Editing a minibinder against a Bacillus DUF2577 protein

A phenylalanine sits in a loop of the target, a DUF2577 domain-containing protein from the Bacillus cereus group, near strands that carry both hydrophobic and charged side chains. A helical minibinder of 72 residues was modelled against this surface. All structures and effects described here came from computation, and none was measured.

Target sequence: MEQSIQVFLGVPKTSIQSVFTAQQQQRVILKQIIFRNSLEVEAKVTVSINTVDVMTVNVKGGSSEIKDTFIVLKPGDTLFLQQEKENAINVTIGGIGEKVLVNEPY

Starting binder: QRRYSAYEVLVGNPELALAFGELDDDDKRRIIDIMNALDGDLTPAEAAEFEAELSELVQEMLRRERARQAQQ

Predicted structure:
């Protein structure tokens, strides 16, 4: 069964920040990430799964970027965000959650 | 500025994205590192070596995903 999930809504910190962890019987697929830069200068956001940096986005000042994605978090994976400049970019992440079999019954 | 990134490869193919998602972190990191290196300035020989390794990694993870789907 698929469920729509708001994975994150907010302003990432300049230090790396854990923002979402997929549940043990859940696979999460990030479907859309929206970046809105409220500063007049370009700023960068890094998106990581556990320790792996999977996406880096530079957003022009006063601009928005909308990324359609298919980024998979397996059970237990943790999503991290970090932005370059303080209070610059709002990030919205939407996706779907699916039930998965994590182990054999035994 | 257009940036080459791992997510652009993954977005265009759900089977590839599912296969990548099942990898452990070390394998994910290696694929991402290779893609980032290929986005840089490489000699043709360097690019060929990275492309060959990437092809092997991608073929193996797709084989594993197809095997998982066949068991469902």
């Amino acid at each position: 069964m698929e469920q729509s999930i708001q994975v994150f809504l907010g302003v990432p910190k300049t230090s790396i920040q854990s923002v979402f962890t997929a549940q043990q019987q859940q696979r999460v697929i990030l479907k859309q990430i929206i970046f809105r830069n409220s500063l007049e200068v370009e700023a960068k956001v890094t998106v990581s799964i556990n320790t792996v940096d999977v996406m880096t986005v530079n957003v022009k000042g006063g601009s928005s970027e909308i990324k359609d994605t298919f980024i998979v978090l397996k059970p237990g994976d943790t999503l991290f965000l970090q932005q370059e400049k303080e209070n610059a970019i709002n990030v919205t992440i939407g996706g779907i959650g699916e039930k998965v079999l994590v182990n054999e019954p035994y | 500025q257009r940036r080459y990134s791992a997510y652009e490869v993954l977005v265009g193919n759900p089977e590839l994205a599912l296969a990548f998602g099942e990898l452990d972190d070390d394998d994910k990191r290696r694929i991402i590192d290779i893609m980032n290196a290929l986005d840089g300035d490489l000699t043709p020989a360097e690019a060929a070596e990275f492309e060959a390794e990437l092809s092997e990694l991608v073929q193996e993870m797709l084989r594993r995903e197809r095997a998982r789907q066949a068991q469902q």

In the starting model, the binder's second helix lay against that phenylalanine, Phe70. Its first helix reached the target's Met55 and Lys67, and its third covered Val52 and Val54. Each variant was made from the best design so far and compared with it.

The first edit was Leu23Glu, in the binder loop between the second and third helices, where the leucine's backbone hydrogen-bonded to the target's Lys74. The predicted affinity trailed that of the starting design. The variant had no reliable placement on the target, leaving no contacts to inspect. A backbone bond needs no particular side chain, so the leucine may have mattered for the loop's shape.

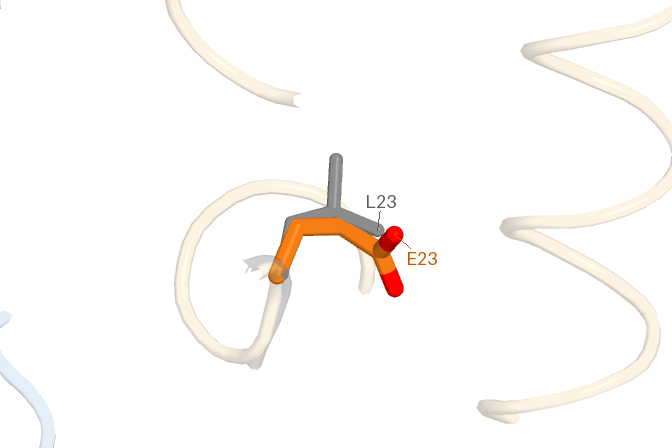
Leu23Glu, with the old side chain gray and the new one orange; target residues, blue in these close-ups, are too distant to appear here. In every panel, a dashed line is a polar contact in that particular model; some don't hold up in repeat predictions, and the text doesn't count them.

Arg3Gln changed a loop residue near the binder's N-terminus that hydrogen-bonded to the backbone of the target's Thr56. The variant was predicted to be neither stronger nor weaker as a binder. Gln3 made no lasting contact, suggesting that the original bond was worth little, as is common for exposed polar contacts that compete with water. Arg3 stayed.

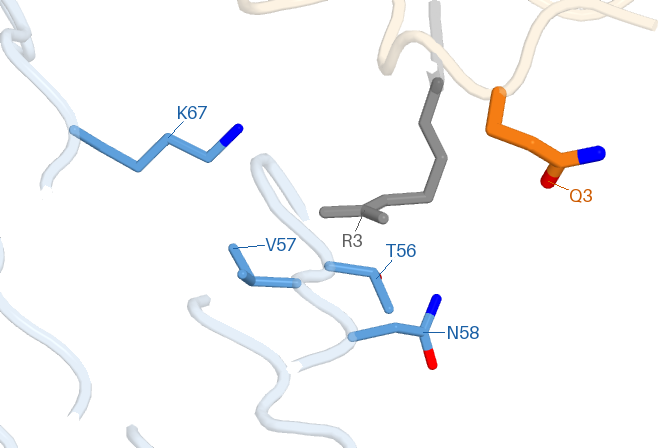
Arg3Gln beside the target's Thr56, Val57, Asn58 and Lys67.

Glu22Arg reversed a charge in the second helix, where the glutamate grazed the target's Arg27 and Lys74. In predicted binding, this was a regression from the best design so far. The complex could not be modelled with confidence, but repulsion between the new arginine and those positive neighbors is a reasonable explanation.

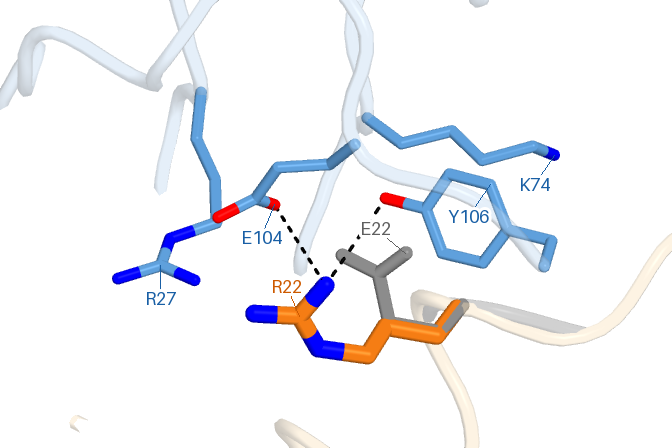
Glu22Arg with the target's Arg27, Lys74, Glu104 and Tyr106.

Val11Tyr, Ala17Met and Arg29Leu came together. The binder's Val11 brushed target residues Asp68, Thr69 and Phe70, its Ala17 rested on Phe70, and its Arg29 hydrogen-bonded to Thr51. With these edits in place, the binder was expected to bind far worse. No dependable pose emerged. Larger side chains may have crowded Phe70, although no single edit could be blamed.

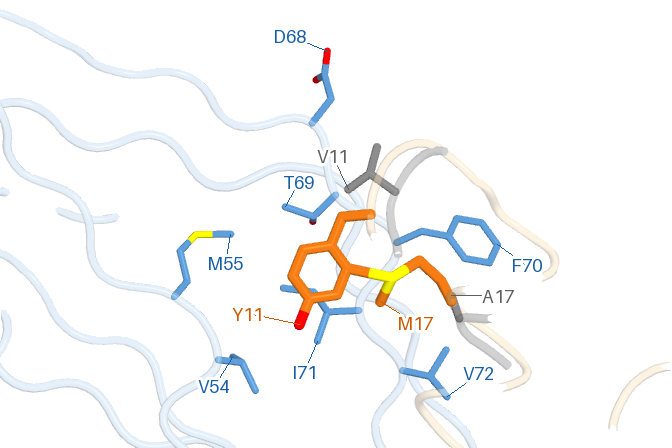
Val11Tyr and Ala17Met near target residues including Met55, Asp68, Thr69 and Phe70.

Gly21Ile added a branched side chain to the second helix, where the glycine lightly touched the target's Val72, Lys74 and Asp77. The computed affinity fell far short of that of the best design so far, and the binder's position became uncertain. A glycine that already reaches the target may leave no room for anything larger.

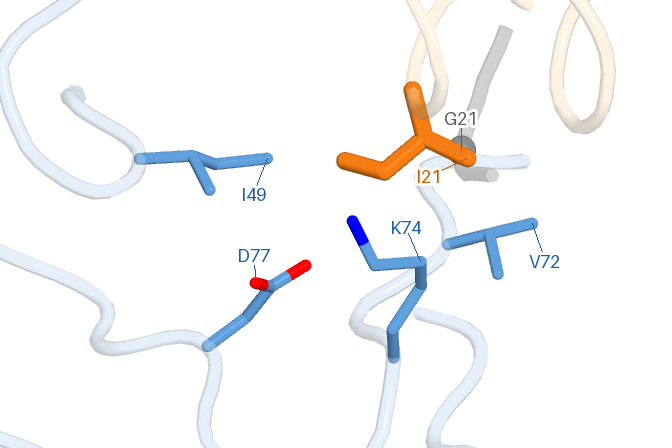
Gly21Ile with the target's Ile49, Val72, Lys74 and Asp77.

Leu23Asn put a neutral polar residue at the loop position whose backbone bonded to the target's Lys74. This variant was predicted to be the weaker binder, and it lacked a trustworthy pose. Since uncharged asparagine suffered as glutamate had, the loss of the hydrophobic leucine seemed a likelier cause than added charge.

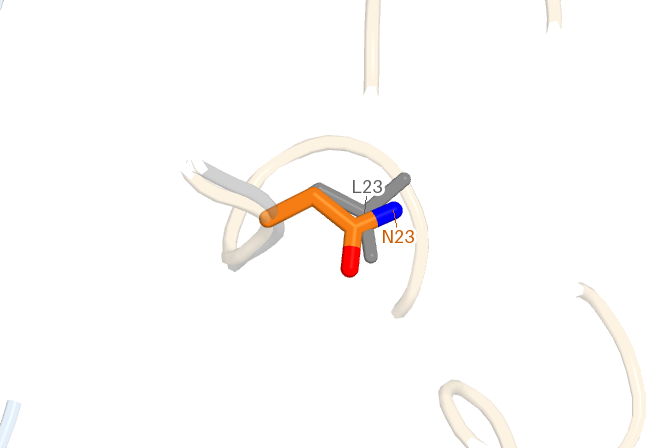
Leu23Asn, with no target residue near enough to be drawn.

The next variant combined Val11Lys, Leu23Glu and Lys28Tyr. Val11 had skimmed the target's Phe70 loop, and Leu23 had made the backbone bond to Lys74. The binder's Lys28 had lain against Val52 and formed a salt bridge with Asp77, despite the like charge of Lys74 nearby. The prediction was a large step backward, with no convincing arrangement of the complex. Leu23Glu had already hurt alone, and removing the salt bridge may have added to the damage, but the other two edits were not tested separately.

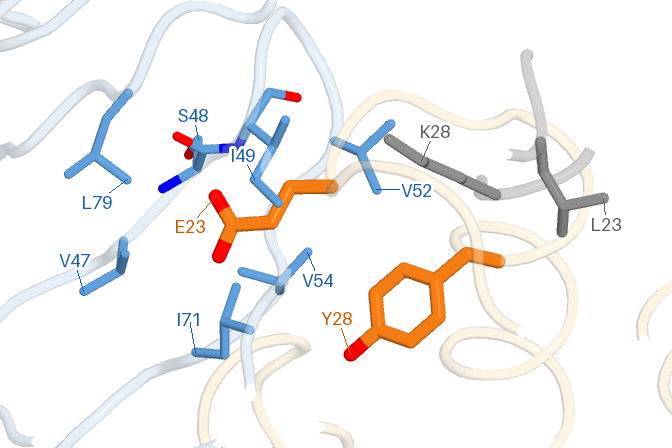
Lys28Tyr and Leu23Glu, laid onto the earlier design's pose, with target residues including Ile49, Val52, Val54 and Ile71.

Tyr7Phe removed a hydroxyl from a ring in the first helix that leaned on the target's Met55 and Lys67. With phenylalanine there, the binder was expected to bind far better. The ring now nestled against Val54, Met55 and Ile71. Elsewhere, the binder's Glu8 gained a salt bridge with Lys67, and its Arg29 settled against Val52. Burying a hydroxyl without a hydrogen-bond partner is costly, so removing it probably let the ring enter this hydrophobic patch. This variant became the best design so far.

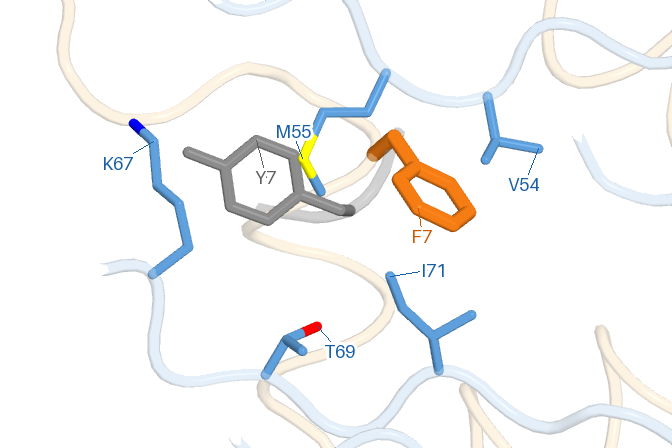
Tyr7Phe among the target's Val54, Met55, Lys67, Thr69 and Ile71.

Pro14Gln replaced a proline at the start of the second helix that sat against the target's Phe70. The predicted affinity roughly equalled that of the best design so far. Glutamine also lay on Phe70, apparently standing in for the proline ring, while the binder's Leu18 lost contact with Arg27. The edit was not kept at this point.

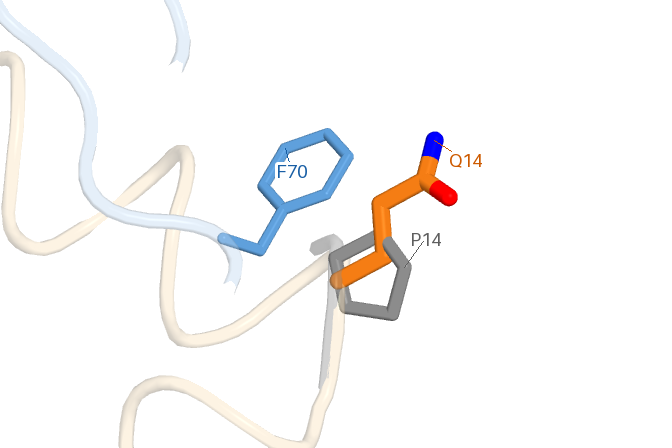
Pro14Gln next to the target's Phe70.

Leu23Ala shortened the loop residue that hydrogen-bonded through its backbone to the target's Lys74. The variant was modelled as a weaker binder. Ala23 only just reached Lys74, and the binder's Leu18 and Arg29 lost their packing on Arg27 and Val52, respectively. Taken with the glutamate and asparagine results, this suggested that leucine's hydrophobic bulk helps hold the loop and its flanking helices in place.

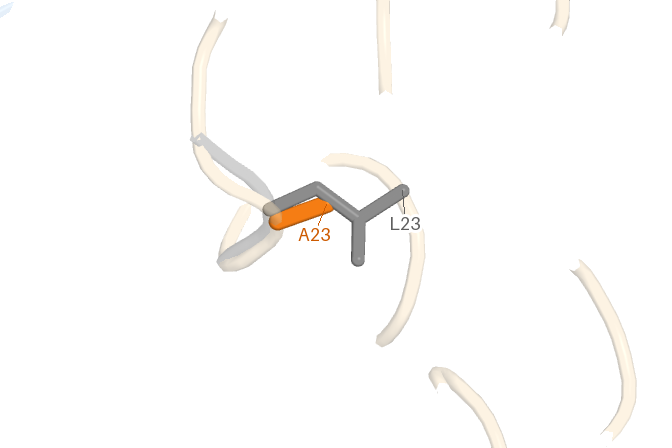
Leu23Ala, with no target residue within drawing distance.

Glu8Gln neutralized the first-helix residue that formed a salt bridge with the target's Lys67. Predicted binding regressed from the best design so far. Gln8 hardly touched the lysine. Because the two side chains are similar in size, the lost charge attraction was the likely cause.

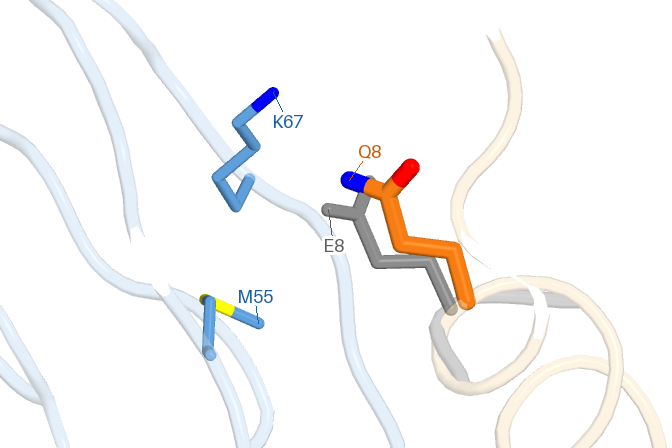
Glu8Gln with the target's Met55 and Lys67.

Glu8Leu, Glu22Phe and Arg68Ile each swapped a charged binder residue for a hydrophobic one. Glu8 had paired with the target's Lys67, Glu22 had grazed Lys74, and Arg68, in the fourth helix, had made no consistent contact. With all three in place, the binder was expected to bind far worse, and no credible pose was found. Losing acids beside target lysines fitted the earlier single edits at 8 and 22, though each edit's share remained unknown.

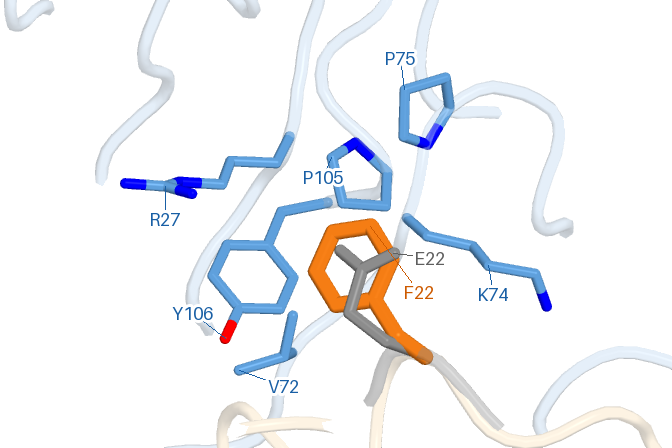
Glu22Phe near target residues including Arg27, Val72, Lys74 and Pro75.

Gly21Glu introduced an acid where the binder's glycine just met the target's Val72, Lys74 and Asp77. The computed affinity lay far below that of the best design so far, and the binder could not be placed reliably. Repulsion from Asp77 may have contributed, but lack of space would explain both this result and the one with isoleucine.

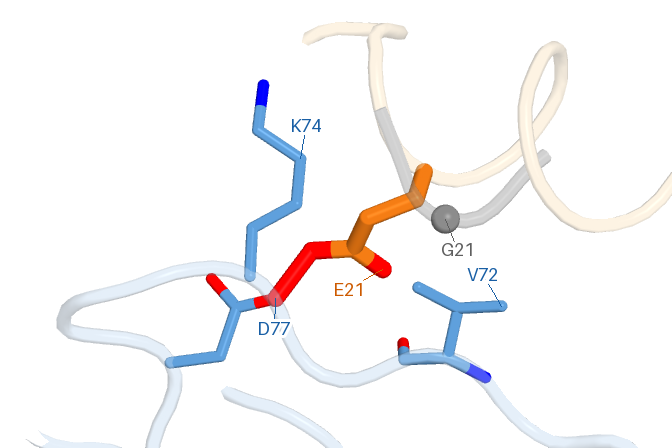
Gly21Glu facing the target's Val72, Lys74 and Asp77.

Pro14Val was another replacement for the binder proline resting on the target's Phe70. This variant was predicted to be a much weaker binder. Without a secure pose, contacts could not explain why. Glutamine had been tolerated, so proline itself was not essential; valine, which branches close to the backbone, may have fitted poorly at the start of this helix.

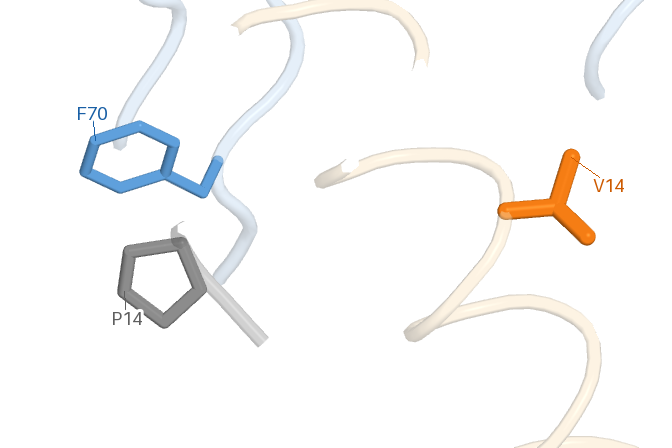
Pro14Val, laid onto the earlier design's pose, beside the target's Phe70.

Ile32Arg altered a third-helix residue that covered the target's Val52 and Val54. The modelled effect on binding was a large regression. Arg32 hydrogen-bonded to the backbone of Asp53 but gave up the packing on both valines, and the binder's Phe7 lost touch with Ile71. The new polar bond was apparently poor compensation for a disrupted hydrophobic cluster.

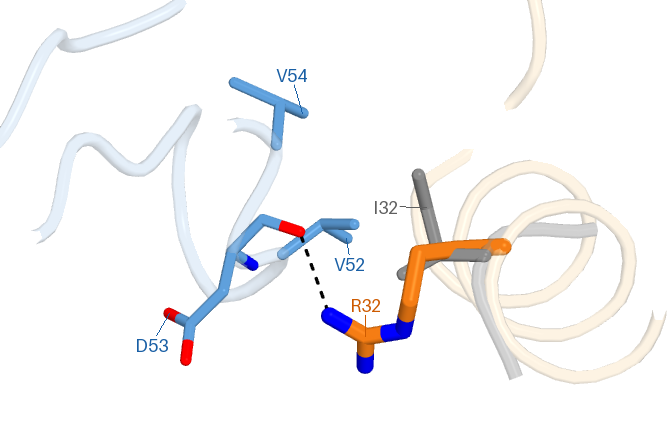
Ile32Arg over the target's Val52, Asp53 and Val54.

Leu18Tyr enlarged a second-helix residue that contacted the target's Arg27 and Phe70. With this edit, the binder was expected to bind better. Tyr18 kept those contacts, extended to Ile29, Val72 and Glu98, and hydrogen-bonded to Glu98. The ring probably helped by covering more hydrophobic surface, and its hydroxyl had a partner, unlike the one removed at position 7. The edit was carried forward alongside Tyr7Phe.

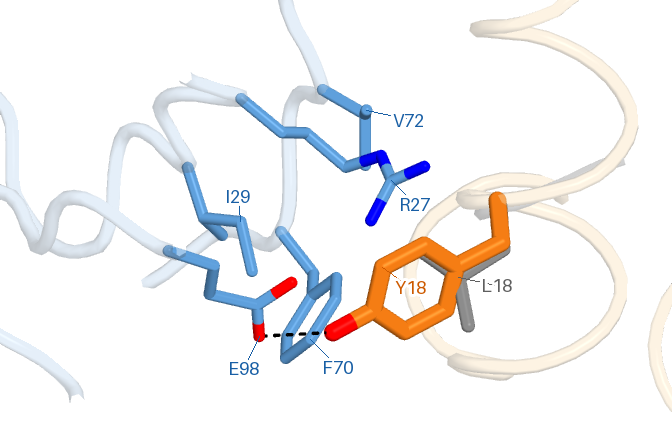
Leu18Tyr among the target's Arg27, Ile29, Phe70, Val72 and Glu98.

Pro14Gln was then tried with Asn36Asp and Leu57Glu. The binder's Pro14 lay on the target's Phe70, whereas Asn36 in the third helix and Leu57 in the fourth had no stable contact. The predicted affinity exceeded that of the best design so far, and all three edits were kept. Gln14 stayed on Phe70, and neither new acid engaged the target. The binder's Val11 gained packing on Phe70, while its Phe7 lost Val54 and its Glu8 lost Lys67, salt bridge included. These mixed changes did not explain the gain. Pro14Gln alone had made little difference in an earlier design, and no individual edit could be credited.

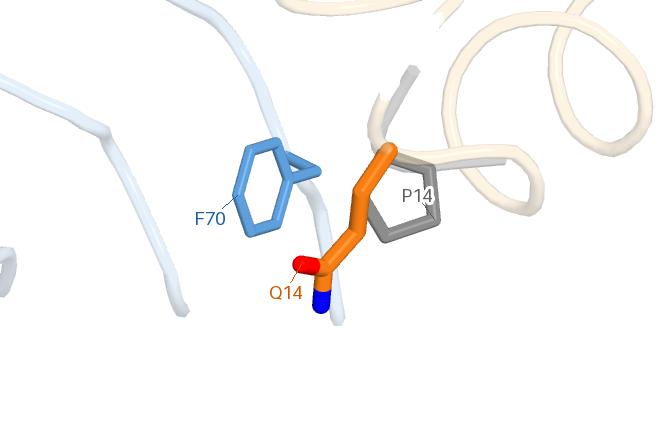
Pro14Gln against the target's Phe70.

Leu62Met changed a fourth-helix residue with no persistent target contact. The variant was predicted to be weaker than the best design so far. Met62 made no regular contact either, but the salt bridge between the binder's Lys28 and the target's Asp77 disappeared. A shift in the binder's internal packing may have reached the interface, though the contacts did not show how. Leu62 was retained.

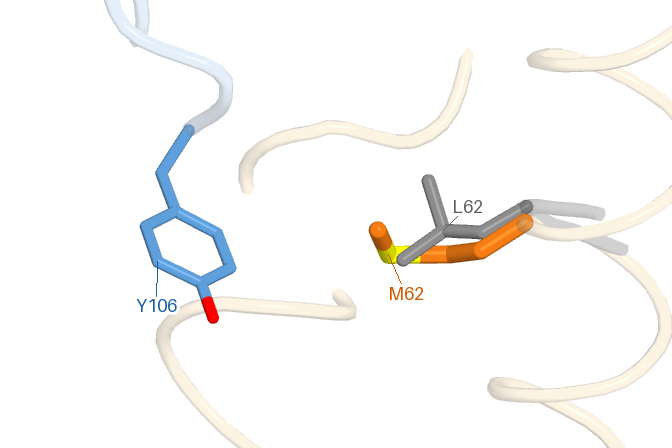
Leu62Met with the target's Tyr106.

The best design overall carried Tyr7Phe, Pro14Gln, Leu18Tyr, Asn36Asp and Leu57Glu. It was predicted to bind far better than the starting design, with a confidently modelled interface.

Final binder: QRRYSAFEVLVGNQELAYAFGELDDDDKRRIIDIMDALDGDLTPAEAAEFEAELSEEVQEMLRRERARQAQQ

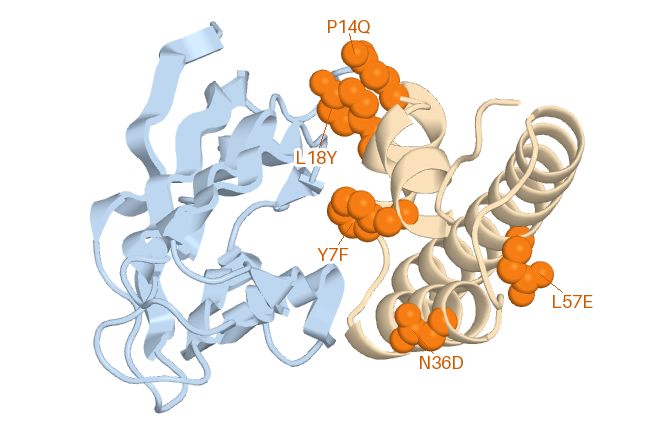
The final complex, with the target pale blue, the binder pale orange and the side chains that differ from the start as orange spheres.

For this target, the predictions favor a well-fitted hydrophobic center. Binder position 7 suits phenylalanine against the target's Met55 and Ile71, and position 32 suits a hydrophobic residue such as isoleucine against Val54. Position 18 suits tyrosine, whose ring covers Phe70 and its neighbors while its hydroxyl reaches Glu98. The binder's Val11, Ala17 and a proline or glutamine at 14 complete the packing around Phe70. Glycine at 21 appears to permit a close approach, and leucine at 23 appears to support the loop that bonds to Lys74.

Around that center, the predictions favor complementary charges. In the final model, the binder's Glu22 paired with the target's Arg27, and its Lys28 with Asp77. An acid at 8 was preferred while it paired with Lys67, although that bridge was later lost. The changes to avoid are bulk at 21, valine at 14, arginine at 22 or 32, and small or polar residues at 23. Even a mild swap away from the interface, as at 62, can weaken predicted binding.